The target is a nuclear transport factor 2 family protein from Shewanella: MVALPRVIQQYFKAVNQRDMSLFNTCMAADIQVQDEGETHQGIANVQAWQQASIARYQHRCHGISWRQQQTLWYVDTVVTGEFSASPLTLTIVFTLAQQLITQMEFR

The starting design is an antibody Fv, numbered sequentially along each chain: VH: EVHLLESGGNLVQPGGSLRLSCAASGFTFSNYIMSWVRQAPGKGLEWVSGVNRDGSKTDYADAVKGRFTITRDNSKNTLYLQMNSLRAEDTAIYYCAKARSYFGPSAPYSWGQGTLVTVSS VL: DIQMTQSPSSLSASVGDRVTITCQASQDIKDRLAWYQQKPGKAPELRIYDASSLRTGVPSRFSGSGSGTDFTFTISSLQPEDIATYYCQQYYSSPLTFGPGTKVDIK

Computed backbone of the complex, before any changes:
């Protein structure tokens, strides 16, 4: 199994520690997130999305398996929290450039 | 893009049976709660039934309990509604809907075009 | 079961008018409320979720507010394309009940 990129490991750490400063260091300025049928474009909107999601679900997450296809990383992620489907597994697709996350898609 | 396509709507006599299908694409079907919503001609929207991600938990509106069965086949990306003991008041357009969130109960977010069921003598 | 009511049942307004529709739940549903627009012969379309969040692509003239039992849907400046029936729906608990609808017409 290839090593998970450090920026993705730091993203999970930032989510789990509720650390928005660390979260921001993982993201490109033009970050795009696709989640729950919505698209969030740019660091300000993505910060707001992340804070709202934490407030609503109190979730924690960790990658359990992953694969790489060019600049895409498919990370099977266990998510737990204050929601009825907990625990759940979903795939987060990360697009990386220059050691930053440029896109995330929650599948 | 999310796509939902209902089929199986037909004209049936009271007491008859029908099976509706909803073919899904453009999302990870197995991650979402799915539901059926109906609308009788000239009437409002009525939630009919819902099923959780793996199909292990279902729920129904009182009007259809014991007569309708919701199922899903995650290997085929398909939602089903088995309708038995049909009554005239079951006449409606039946919509398949995908929930917004995978975290649990959430708004029916994406809808198909519907399939018409007519129950008439 | 949670009963949903809407007011008014119908209204007519001029282009440019502010339109307000209310929805009331029979018990506390937090912010688990959606607003749908349905044009004749078409499937319903989600406009507002979680009481106040706009679906991506929905014009900013649409807004929603409220929590608990009392909710409001507003069109700040009615346009001809907004002729439709509007439904609220709670998704706090099964069965996921809809309001009876509000028909909006242009004078």
């Amino acid at each position: 199994m290839v090593a998970l990129p450090r920026v993705i490991q730091q993203y999970f750490k930032a989510v789990n520690q509720r650390d928005m400063s660390l979260f921001n260091t993982c993201m490109a300025a033009d970050i795009q997130v696709q989640d729950e049928g919505e698209t969030h474009q740019g660091i300000a909107n993505v910060q707001a999305w992340q804070q709202a999601s934490i407030a609503r679900y109190q979730h924690r997450c960790h990658g359990i398996s992953w694969r790489q296809q060019q600049t895409l990383w498919y990370v099977d992620t266990v998510v737990t929290g204050e929601f009825s489907a907990s625990p759940l597994t979903l795939t987060i697709v990360f697009t990386l450039a220059q050691q930053l996350i440029t896109q995330m898609e929650f599948r | 893009e999310v796509h939902l396509l209902e089929s199986g709507g037909n004209l049936v006599q009271p007491g008859g049976s029908l099976r509706l299908s909803c073919a899904a694409s453009g999302f990870t079907f197995s991650n979402y709660i799915m539901s059926w919503v109906r609308q009788a001609p000239g009437k409002g929207l009525e939630w009919v039934s819902g099923v959780n991600r793996d199909g292990s938990k279902t729920d129904y509106a009182d009007a259809v309990k014991g007569r309708f069965t919701i199922t899903r086949d995650n290997s085929k990306n398909t939602l089903y509604l088995q309708m038995n003991s049909l009554r005239a008041e079951d006449t409606a357009i039946y919509y398949c809907a995908k929930a917004r969130s995978y975290f649990g109960p959430s708004a029916p977010y994406s809808w198909g075009q519907g399939t018409l069921v007519t129950v008439s003598s | 079961d949670i009963q949903m009511t809407q007011s008014p049942s119908s209204l007519s307004a001029s282009v440019g008018d502010r339109v307000t529709i209310t929805c009331q739940a029979s018990q506390d549903i937090k912010d688990r409320l959606a607003w749908y627009q349905q044009k004749p012969g078409k499937a319903p379309e989600l406009r507002i979720y979680d009481a106040s969040s706009l679906r991506t692509g929905v014009p900013s003239r649409f807004s929603g507010s409220g929590s608990g039992t009392d909710f409001t849907f507003t069109i700040s400046s009615l346009q001809p394309e907004d002729i439709a029936t509007y439904y609220c729906q709670q998704y706090y608990s099964s069965p996921l009940t809809f309001g009876p609808g509000t028909k909006v017409d242009i004078k």

Structures and outcomes alike are computed, read from a structure prediction model's score of the interface, and no experiment has confirmed any of them.

The first candidate carries three heavy-chain edits: T to V at position 28, F to Y at position 103 and P to I at position 105. F103 packs against target E36, Y57 and F83, and its backbone hydrogen-bonds to the backbone of A85. T28 only grazes target R107, and P105 only grazes S84. Together the edits are predicted to improve binding, so this candidate becomes the current lead. Y103 keeps all of F103's contacts and adds packing on L88, while V28 and I105 touch the target as lightly as before. Tyrosine keeps the aromatic ring and adds a polar hydroxyl, which may suit this mixed surface, but the three edits are not separated.

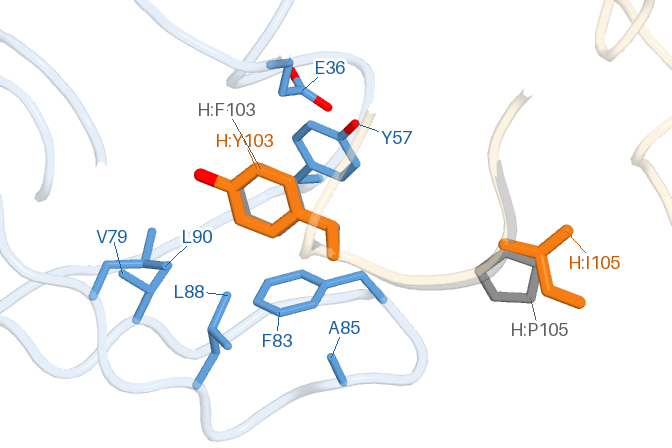
Heavy-chain F to Y at position 103 and P to I at position 105, with the old side chains in gray, the new ones in orange and target residues including E36, Y57, F83 and L88 in blue. Dashes in these pictures mark polar contacts in a single prediction; some don't hold up in repeat predictions, and the text doesn't count them.

Next comes a single heavy-chain edit, R to K at position 100. In the current lead, the R100 side chain hydrogen-bonds to the backbone of target E36, packs on that residue and forms a salt bridge with it. As a variant of the current lead, the K100 candidate is predicted to be a stronger binder of the target, and it is carried forward. K100 keeps the hydrogen bond to the E36 backbone but moves its packing and salt bridge to E38. Either positive charge suits this acidic patch; the contacts alone do not show why lysine does better.

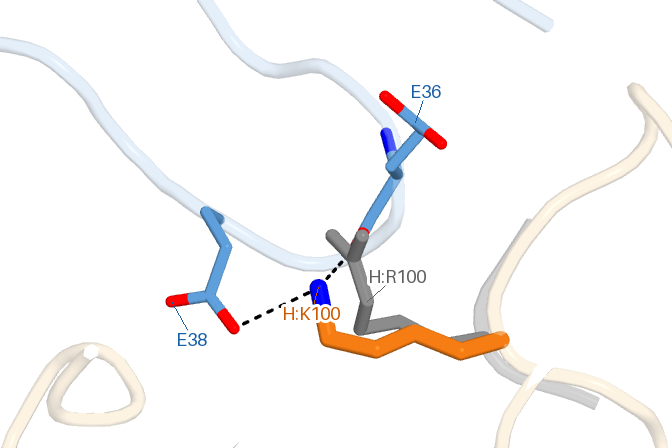
Heavy-chain R to K at position 100, beside target E36 and E38.

The next candidate makes three light-chain edits: R to Y at position 32, D to N at position 50 and P to L at position 95. R32 sits near target R56, a residue of like charge, while D50 forms a salt bridge with that same R56. P95 has no steady contact with the target. Once the three edits are adopted, the binder is expected to hold the target more tightly, and this is the new current lead. Y32 now touches R56 lightly, N50 packs on it, and L95 still makes no steady contact. Removing the repulsion between two arginines may outweigh losing the salt bridge, though the edits were tried only together.

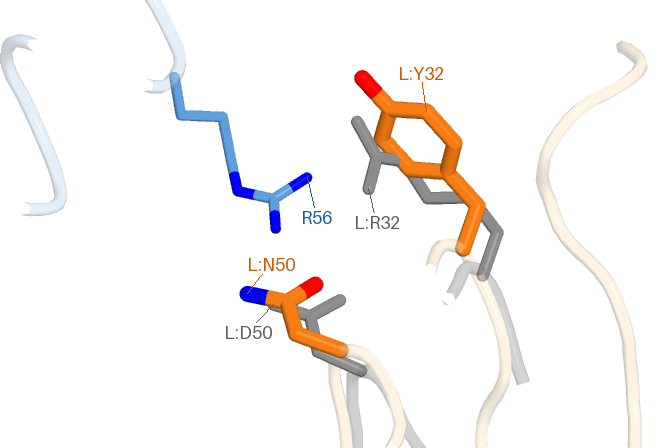
Light-chain R to Y at position 32 and D to N at position 50, around target R56.

Now the edits are heavy-chain S to R at position 101, with light-chain D to A at position 31 and N to R at position 50. S101 hydrogen-bonds to target E36 and packs on it. D31 forms a salt bridge with target R56, and N50 packs on R56. Binding is what is examined for this candidate, and the predicted result is a large loss relative to the current lead, which stays in place. The model gives no placement reliable enough to read new contacts from. A likely contributor is charge: the light chain loses its negative partner for R56 and gains a positive residue nearby.

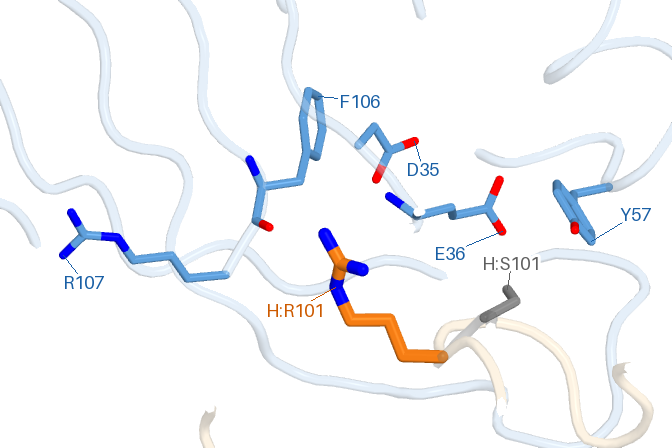
Heavy-chain S to R at position 101, laid onto the earlier design's pose, near target D35, E36 and Y57.

The following candidate changes heavy-chain Y to D at position 102, light-chain D to E at position 31 and light-chain Y to S at position 32. Y102 hydrogen-bonds to target D35 and packs on L88, L90 and F106. D31 holds its salt bridge with R56, and Y32 touches R56 lightly. The binding call for the three edits together is a prediction of much weaker binding than the current lead, which is kept. Again the new contacts cannot be trusted. Aspartate at 102 would bring a negative charge toward D35, a plausible source of trouble within this mixed set.

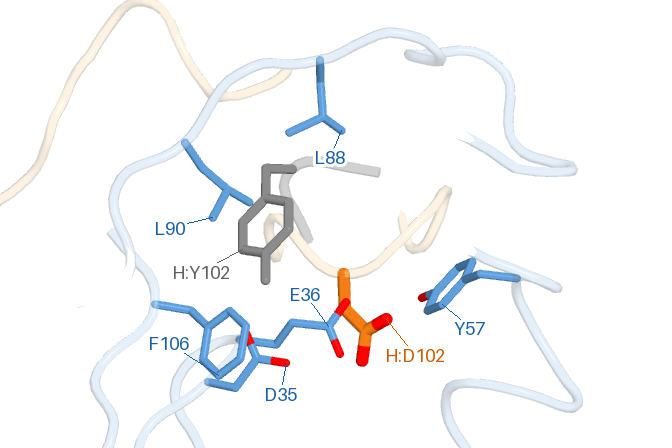
Heavy-chain Y to D at position 102, laid onto the earlier design's pose, near target D35, L88, L90 and F106.

A single heavy-chain edit follows, R to H at position 53. The R53 side chain hydrogen-bonds to the backbone of target A85 and packs on that residue. The thing to know about this edit is that it is predicted to weaken the interaction badly, so the current lead is unchanged. Without a dependable model of the complex, the damage cannot be traced to the contacts R53 made.

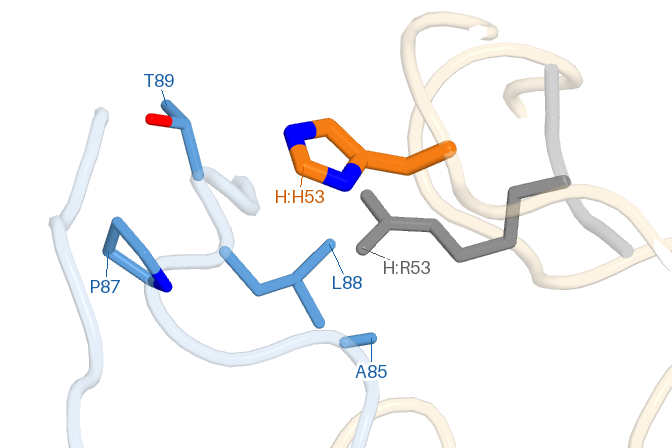
Heavy-chain R to H at position 53, near target A85, P87, L88 and T89.

Attention returns to heavy-chain position 102 with Y to W alone. In the current lead, Y102 pairs a hydrogen bond to target D35 with packing on L88, L90 and F106. The edit is predicted to weaken binding greatly, and it is not carried forward. No trustworthy pose emerges for W102. Tryptophan is also aromatic, but it is bulkier and lacks tyrosine's hydroxyl, so aromaticity alone is probably not enough here.

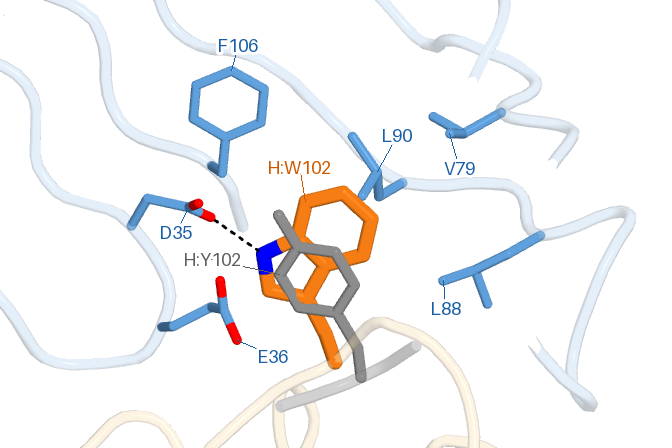
Heavy-chain Y to W at position 102, near target D35, L88, L90 and F106.

The next candidate combines heavy-chain Y to R at position 103, heavy-chain Y to H at position 109 and light-chain D to V at position 31. Y103 packs on target E36, Y57 and F83, with its backbone bonded to that of A85. The Y109 side chain hydrogen-bonds to the backbone of G37 and packs there, and D31 has its salt bridge with R56. As a variant of the current lead, this candidate is predicted to be a far weaker binder, and the lead stands. The altered interface is not resolved with confidence. Valine has no charge to offer R56, which may account for part of the loss.

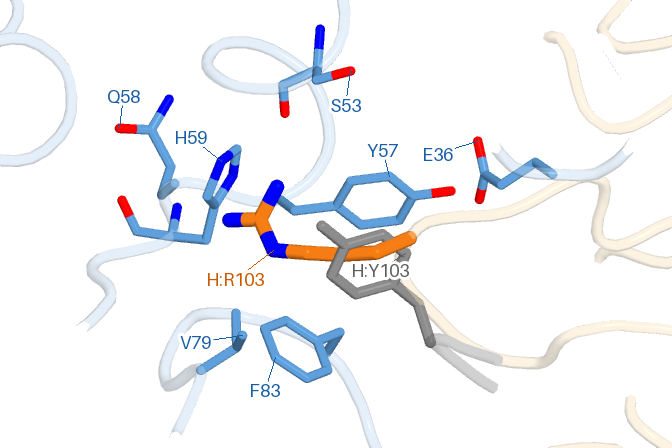
Heavy-chain Y to R at position 103, laid onto the earlier design's pose, near target E36, Y57 and F83.

Here the edits are heavy-chain Y to F at position 103, light-chain Y to N at position 49 and light-chain T to S at position 56. Besides Y103's contacts, the set affects Y49, which packs on target E38, and T56, which packs on E38, hydrogen-bonds to it through both backbone and side chain, and reaches the backbone of T39 with its side chain. With these edits adopted, the binder is expected to hold the target much more loosely, so they are dropped. The pose shifts: F103 packs on Y57, H59, V79 and F83 but loses its bond to A85, N49 hydrogen-bonds to E36, and S56 keeps only its backbone bond to E38. Elsewhere, K100 trades the E36 backbone for that of F106, S106 and Y109 of the heavy chain pack on E36, and R53 lets go of A85. The smaller light-chain residues may grip E38 less well.

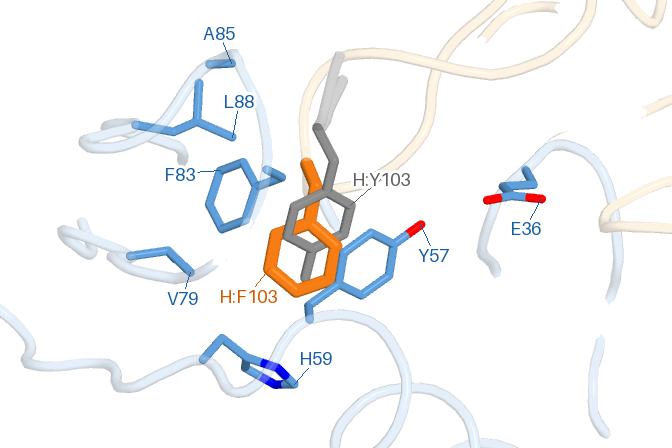
Heavy-chain Y to F at position 103, near target Y57, H59, V79, F83 and A85.

The same heavy-chain edit, Y to F at position 103, is now joined by light-chain Y to K at position 32 and L to Q at position 54. Y103 and Y32 have the contacts already described, and L54 only brushes target E38. When binding is examined for this candidate, the predicted result is a severe loss against the current lead, which remains. F103 keeps its neighbors and its backbone bond to A85, and even adds packing on L88; Q54 has no steady contact. K32, however, lies close to R56, and that like-charge pairing is a reasonable suspect.

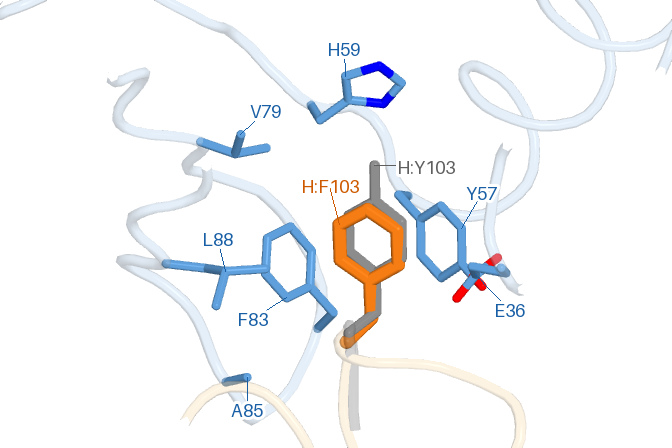
Heavy-chain Y to F at position 103, near target E36, Y57, F83, A85 and L88.

Another three-part candidate has heavy-chain Y to W at position 102, heavy-chain Y to M at position 103 and light-chain T to Y at position 56. These replace the residue bonded to target D35, the one packed on E36, Y57 and F83, and the one bonded to E38 and T39. The binding call is predicted to be strongly weakened relative to the current lead, which holds its place. No new contacts can be read with confidence. Tyrosine is much larger than threonine, and may crowd a site where T56 already sits in close contact.

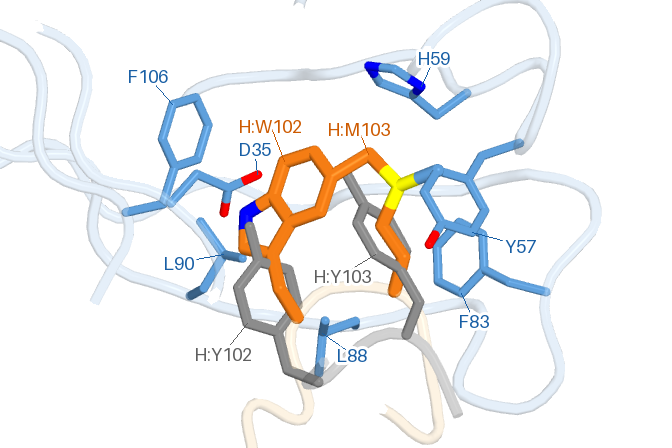
Heavy-chain Y to W at position 102 and Y to M at position 103, near target D35, Y57, F83, L88 and L90.

Next, heavy-chain S to F at position 101 and Y to H at position 103 are combined with light-chain N to D at position 50, which restores the starting residue there. S101 hydrogen-bonds to and packs on target E36, Y103 packs on E36, Y57 and F83, and N50 packs on R56. The thing to know about this set is that it is predicted to weaken the interaction greatly, so none of it is adopted. The model leaves the new arrangement uncertain. Phenylalanine's side chain cannot replace serine's hydrogen bond to E36, one likely cost among three changes.

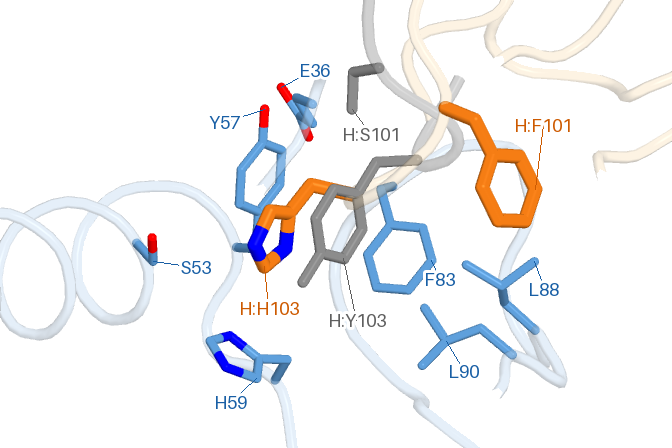
Heavy-chain S to F at position 101 and Y to H at position 103, near target E36, Y57 and F83.

One heavy-chain edit is tried alone, N to K at position 31. N31 lightly touches target T89, L90 and R107. The edit is predicted to weaken binding by a wide margin, and the current lead survives. The K31 side chain does gain a hydrogen bond to the backbone of R107, so a new bond does not guarantee a better design. Bringing a positive charge near arginine may cost more than that bond returns.

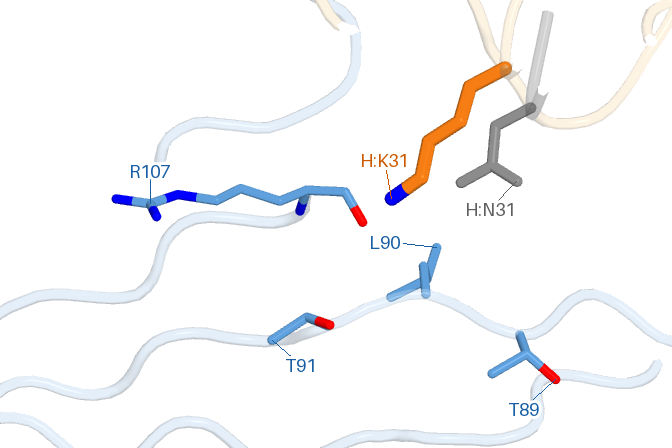
Heavy-chain N to K at position 31, near target T89, L90 and R107.

The following candidate takes heavy-chain V to I at position 28, heavy-chain S to D at position 101 and light-chain Y to T at position 49. V28 grazes target R107, S101 bonds to and packs on E36, and Y49 packs on E38. As a variant of the current lead, it is predicted to be a much weaker binder, and it is set aside. Its contacts cannot be placed reliably. Aspartate at 101 would face E36 with a matching negative charge, which probably hurts, though the edits are not separated.

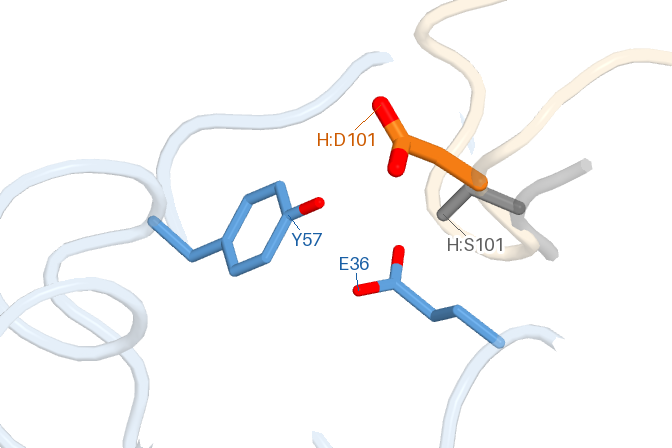
Heavy-chain S to D at position 101, near target E36 and Y57.

Three more heavy-chain edits arrive together: V to T at position 28, which restores the starting residue, N to L at position 31 and P to F at position 108. V28 and N31 make only light contacts, and P108 has no steady one. Once they are adopted, the binder is expected to bind the target more tightly, and this candidate becomes the current lead. T28 still grazes R107, L31 adds a light touch on L88 to those on T89, L90 and R107, and F108 remains without steady contact. S101 loses its packing on E36 but keeps the hydrogen bond. Leucine's greasy side chain may suit L88 and L90 better than asparagine's polar one.

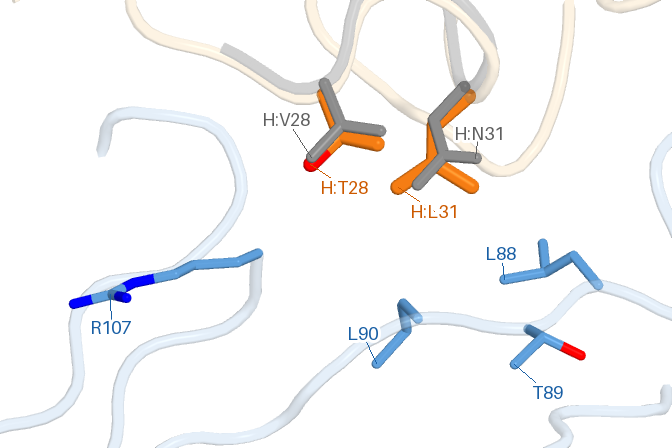
Heavy-chain N to L at position 31 and V to T at position 28, near target L88, T89, L90 and R107.

From this lead, the edits are heavy-chain T to V at position 28, heavy-chain L to Q at position 31 and light-chain Y to R at position 32. The first two residues have the light contacts just described, and Y32 touches target R56 lightly. Binding is examined once more, and the predicted result is a large loss relative to the current lead, which is retained. V28 has no steady contact, Q31 grazes only T89 and R107, and R32 lightly touches R56. Y102 stops packing on L88, yet S101 again packs on E36, Y103 packs on L88, and the I105 backbone hydrogen-bonds to S84. The contact changes are mixed and do not explain so large a drop; arginine near R56 is one possible factor.

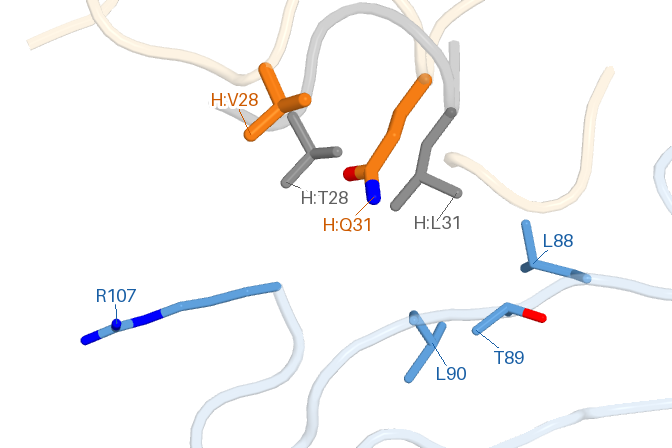
Heavy-chain L to Q at position 31 and T to V at position 28, near target L88, T89, L90 and R107.

Heavy-chain R to H at position 53 now returns, accompanied by heavy-chain Y to S at position 109 and light-chain S to T at position 52. R53 still bonds to and packs on target A85, Y109 does the same with G37, and S52 has no steady contact. The binding call for the set is predicted to be improved relative to the current lead, so all three edits are carried forward. None of the new residues makes a steady contact, so the contacts do not explain the gain. Histidine at 53 fared very differently alone in an earlier lead, which suggests that its effect depends on its surroundings.

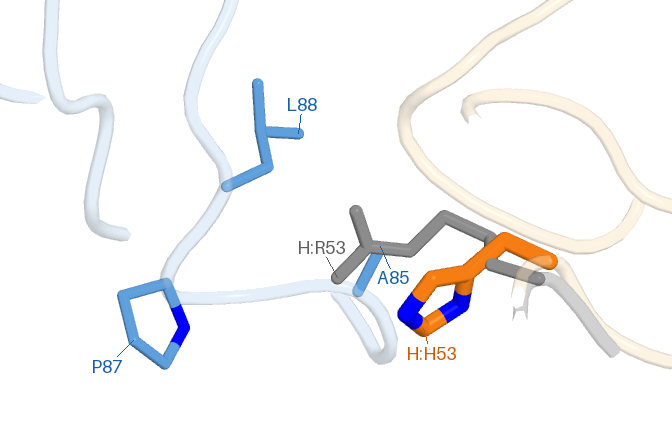
Heavy-chain R to H at position 53, near target A85, P87 and L88.

The last candidate pairs heavy-chain S to D at position 101 and Y to W at position 102 with light-chain N to D at position 50. S101 hydrogen-bonds to target E36; Y102 bonds to D35 and packs on D35, E36, L88 and L90; N50 packs on R56. The thing to know about this set is that it is predicted to weaken the interaction severely, and the current lead stays. No dependable pose shows the new contacts. Aspartate at 101 again sets negative charge toward E36, a likely part of the problem.

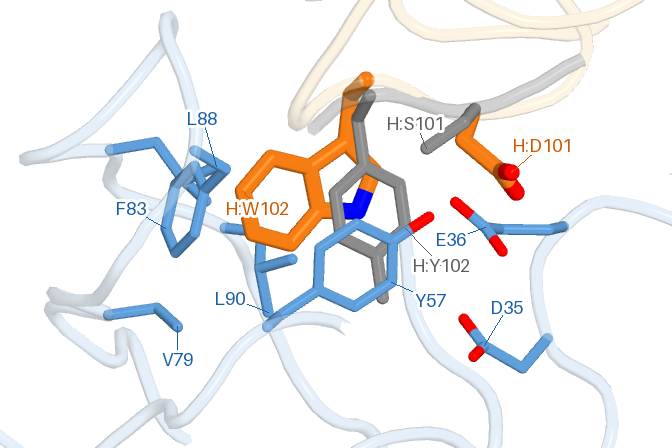
Heavy-chain S to D at position 101 and Y to W at position 102, laid onto the earlier design's pose, near target D35, E36, L88 and L90.

The overall best is therefore the candidate that brought in H53 and S109 on the heavy chain and T52 on the light chain, predicted to be far better than the starting design: VH: EVHLLESGGNLVQPGGSLRLSCAASGFTFSLYIMSWVRQAPGKGLEWVSGVNHDGSKTDYADAVKGRFTITRDNSKNTLYLQMNSLRAEDTAIYYCAKAKSYYGISAFSSWGQGTLVTVSS VL: DIQMTQSPSSLSASVGDRVTITCQASQDIKDYLAWYQQKPGKAPELRIYNATSLRTGVPSRFSGSGSGTDFTFTISSLQPEDIATYYCQQYYSSLLTFGPGTKVDIK

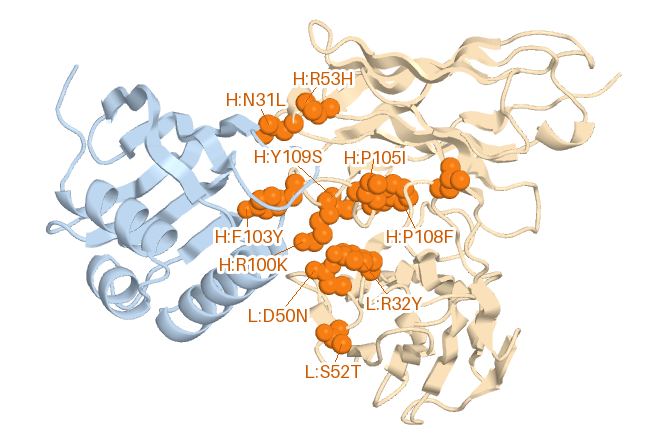
The whole final complex, with the target in pale blue, the binder in pale orange and the side chains that differ from the start as orange spheres.

For this target, the predictions favor a heavy-chain loop that mixes aromatic, polar and positive side chains. Position 102 wants tyrosine, which reaches D35 and packs on L88 and L90; tryptophan fails there even alone. Position 103 also favors tyrosine, packed on E36, Y57 and F83, although its replacements were tried only alongside other edits. Lysine at 100 suits E36 and E38, and is preferred to arginine in a direct comparison. Small, polar serine at 101 suits E36; arginine, phenylalanine and aspartate all appear only in candidates that fare much worse.

On the light chain, the predictions favor keeping D31 as a charge partner for R56, with tyrosine at 32 and asparagine at 50 beside it. They also favor Y49 and T56 against E38. Support for these light-chain choices is softer, because every test there involved several edits.

What to avoid is mostly mismatched charge: extra positive charge near R56 or R107, and negative charge facing D35 or E36. At heavy-chain position 31, leucine looks preferable to lysine, which does badly alone. Positions 28, 53 and 109 give no firm rule, since their effects shift with the accompanying edits or the lead they are made in. Nor is counting contacts a safe guide: a candidate can gain a hydrogen bond and be predicted to bind worse, or lose several contacts and be predicted to bind better.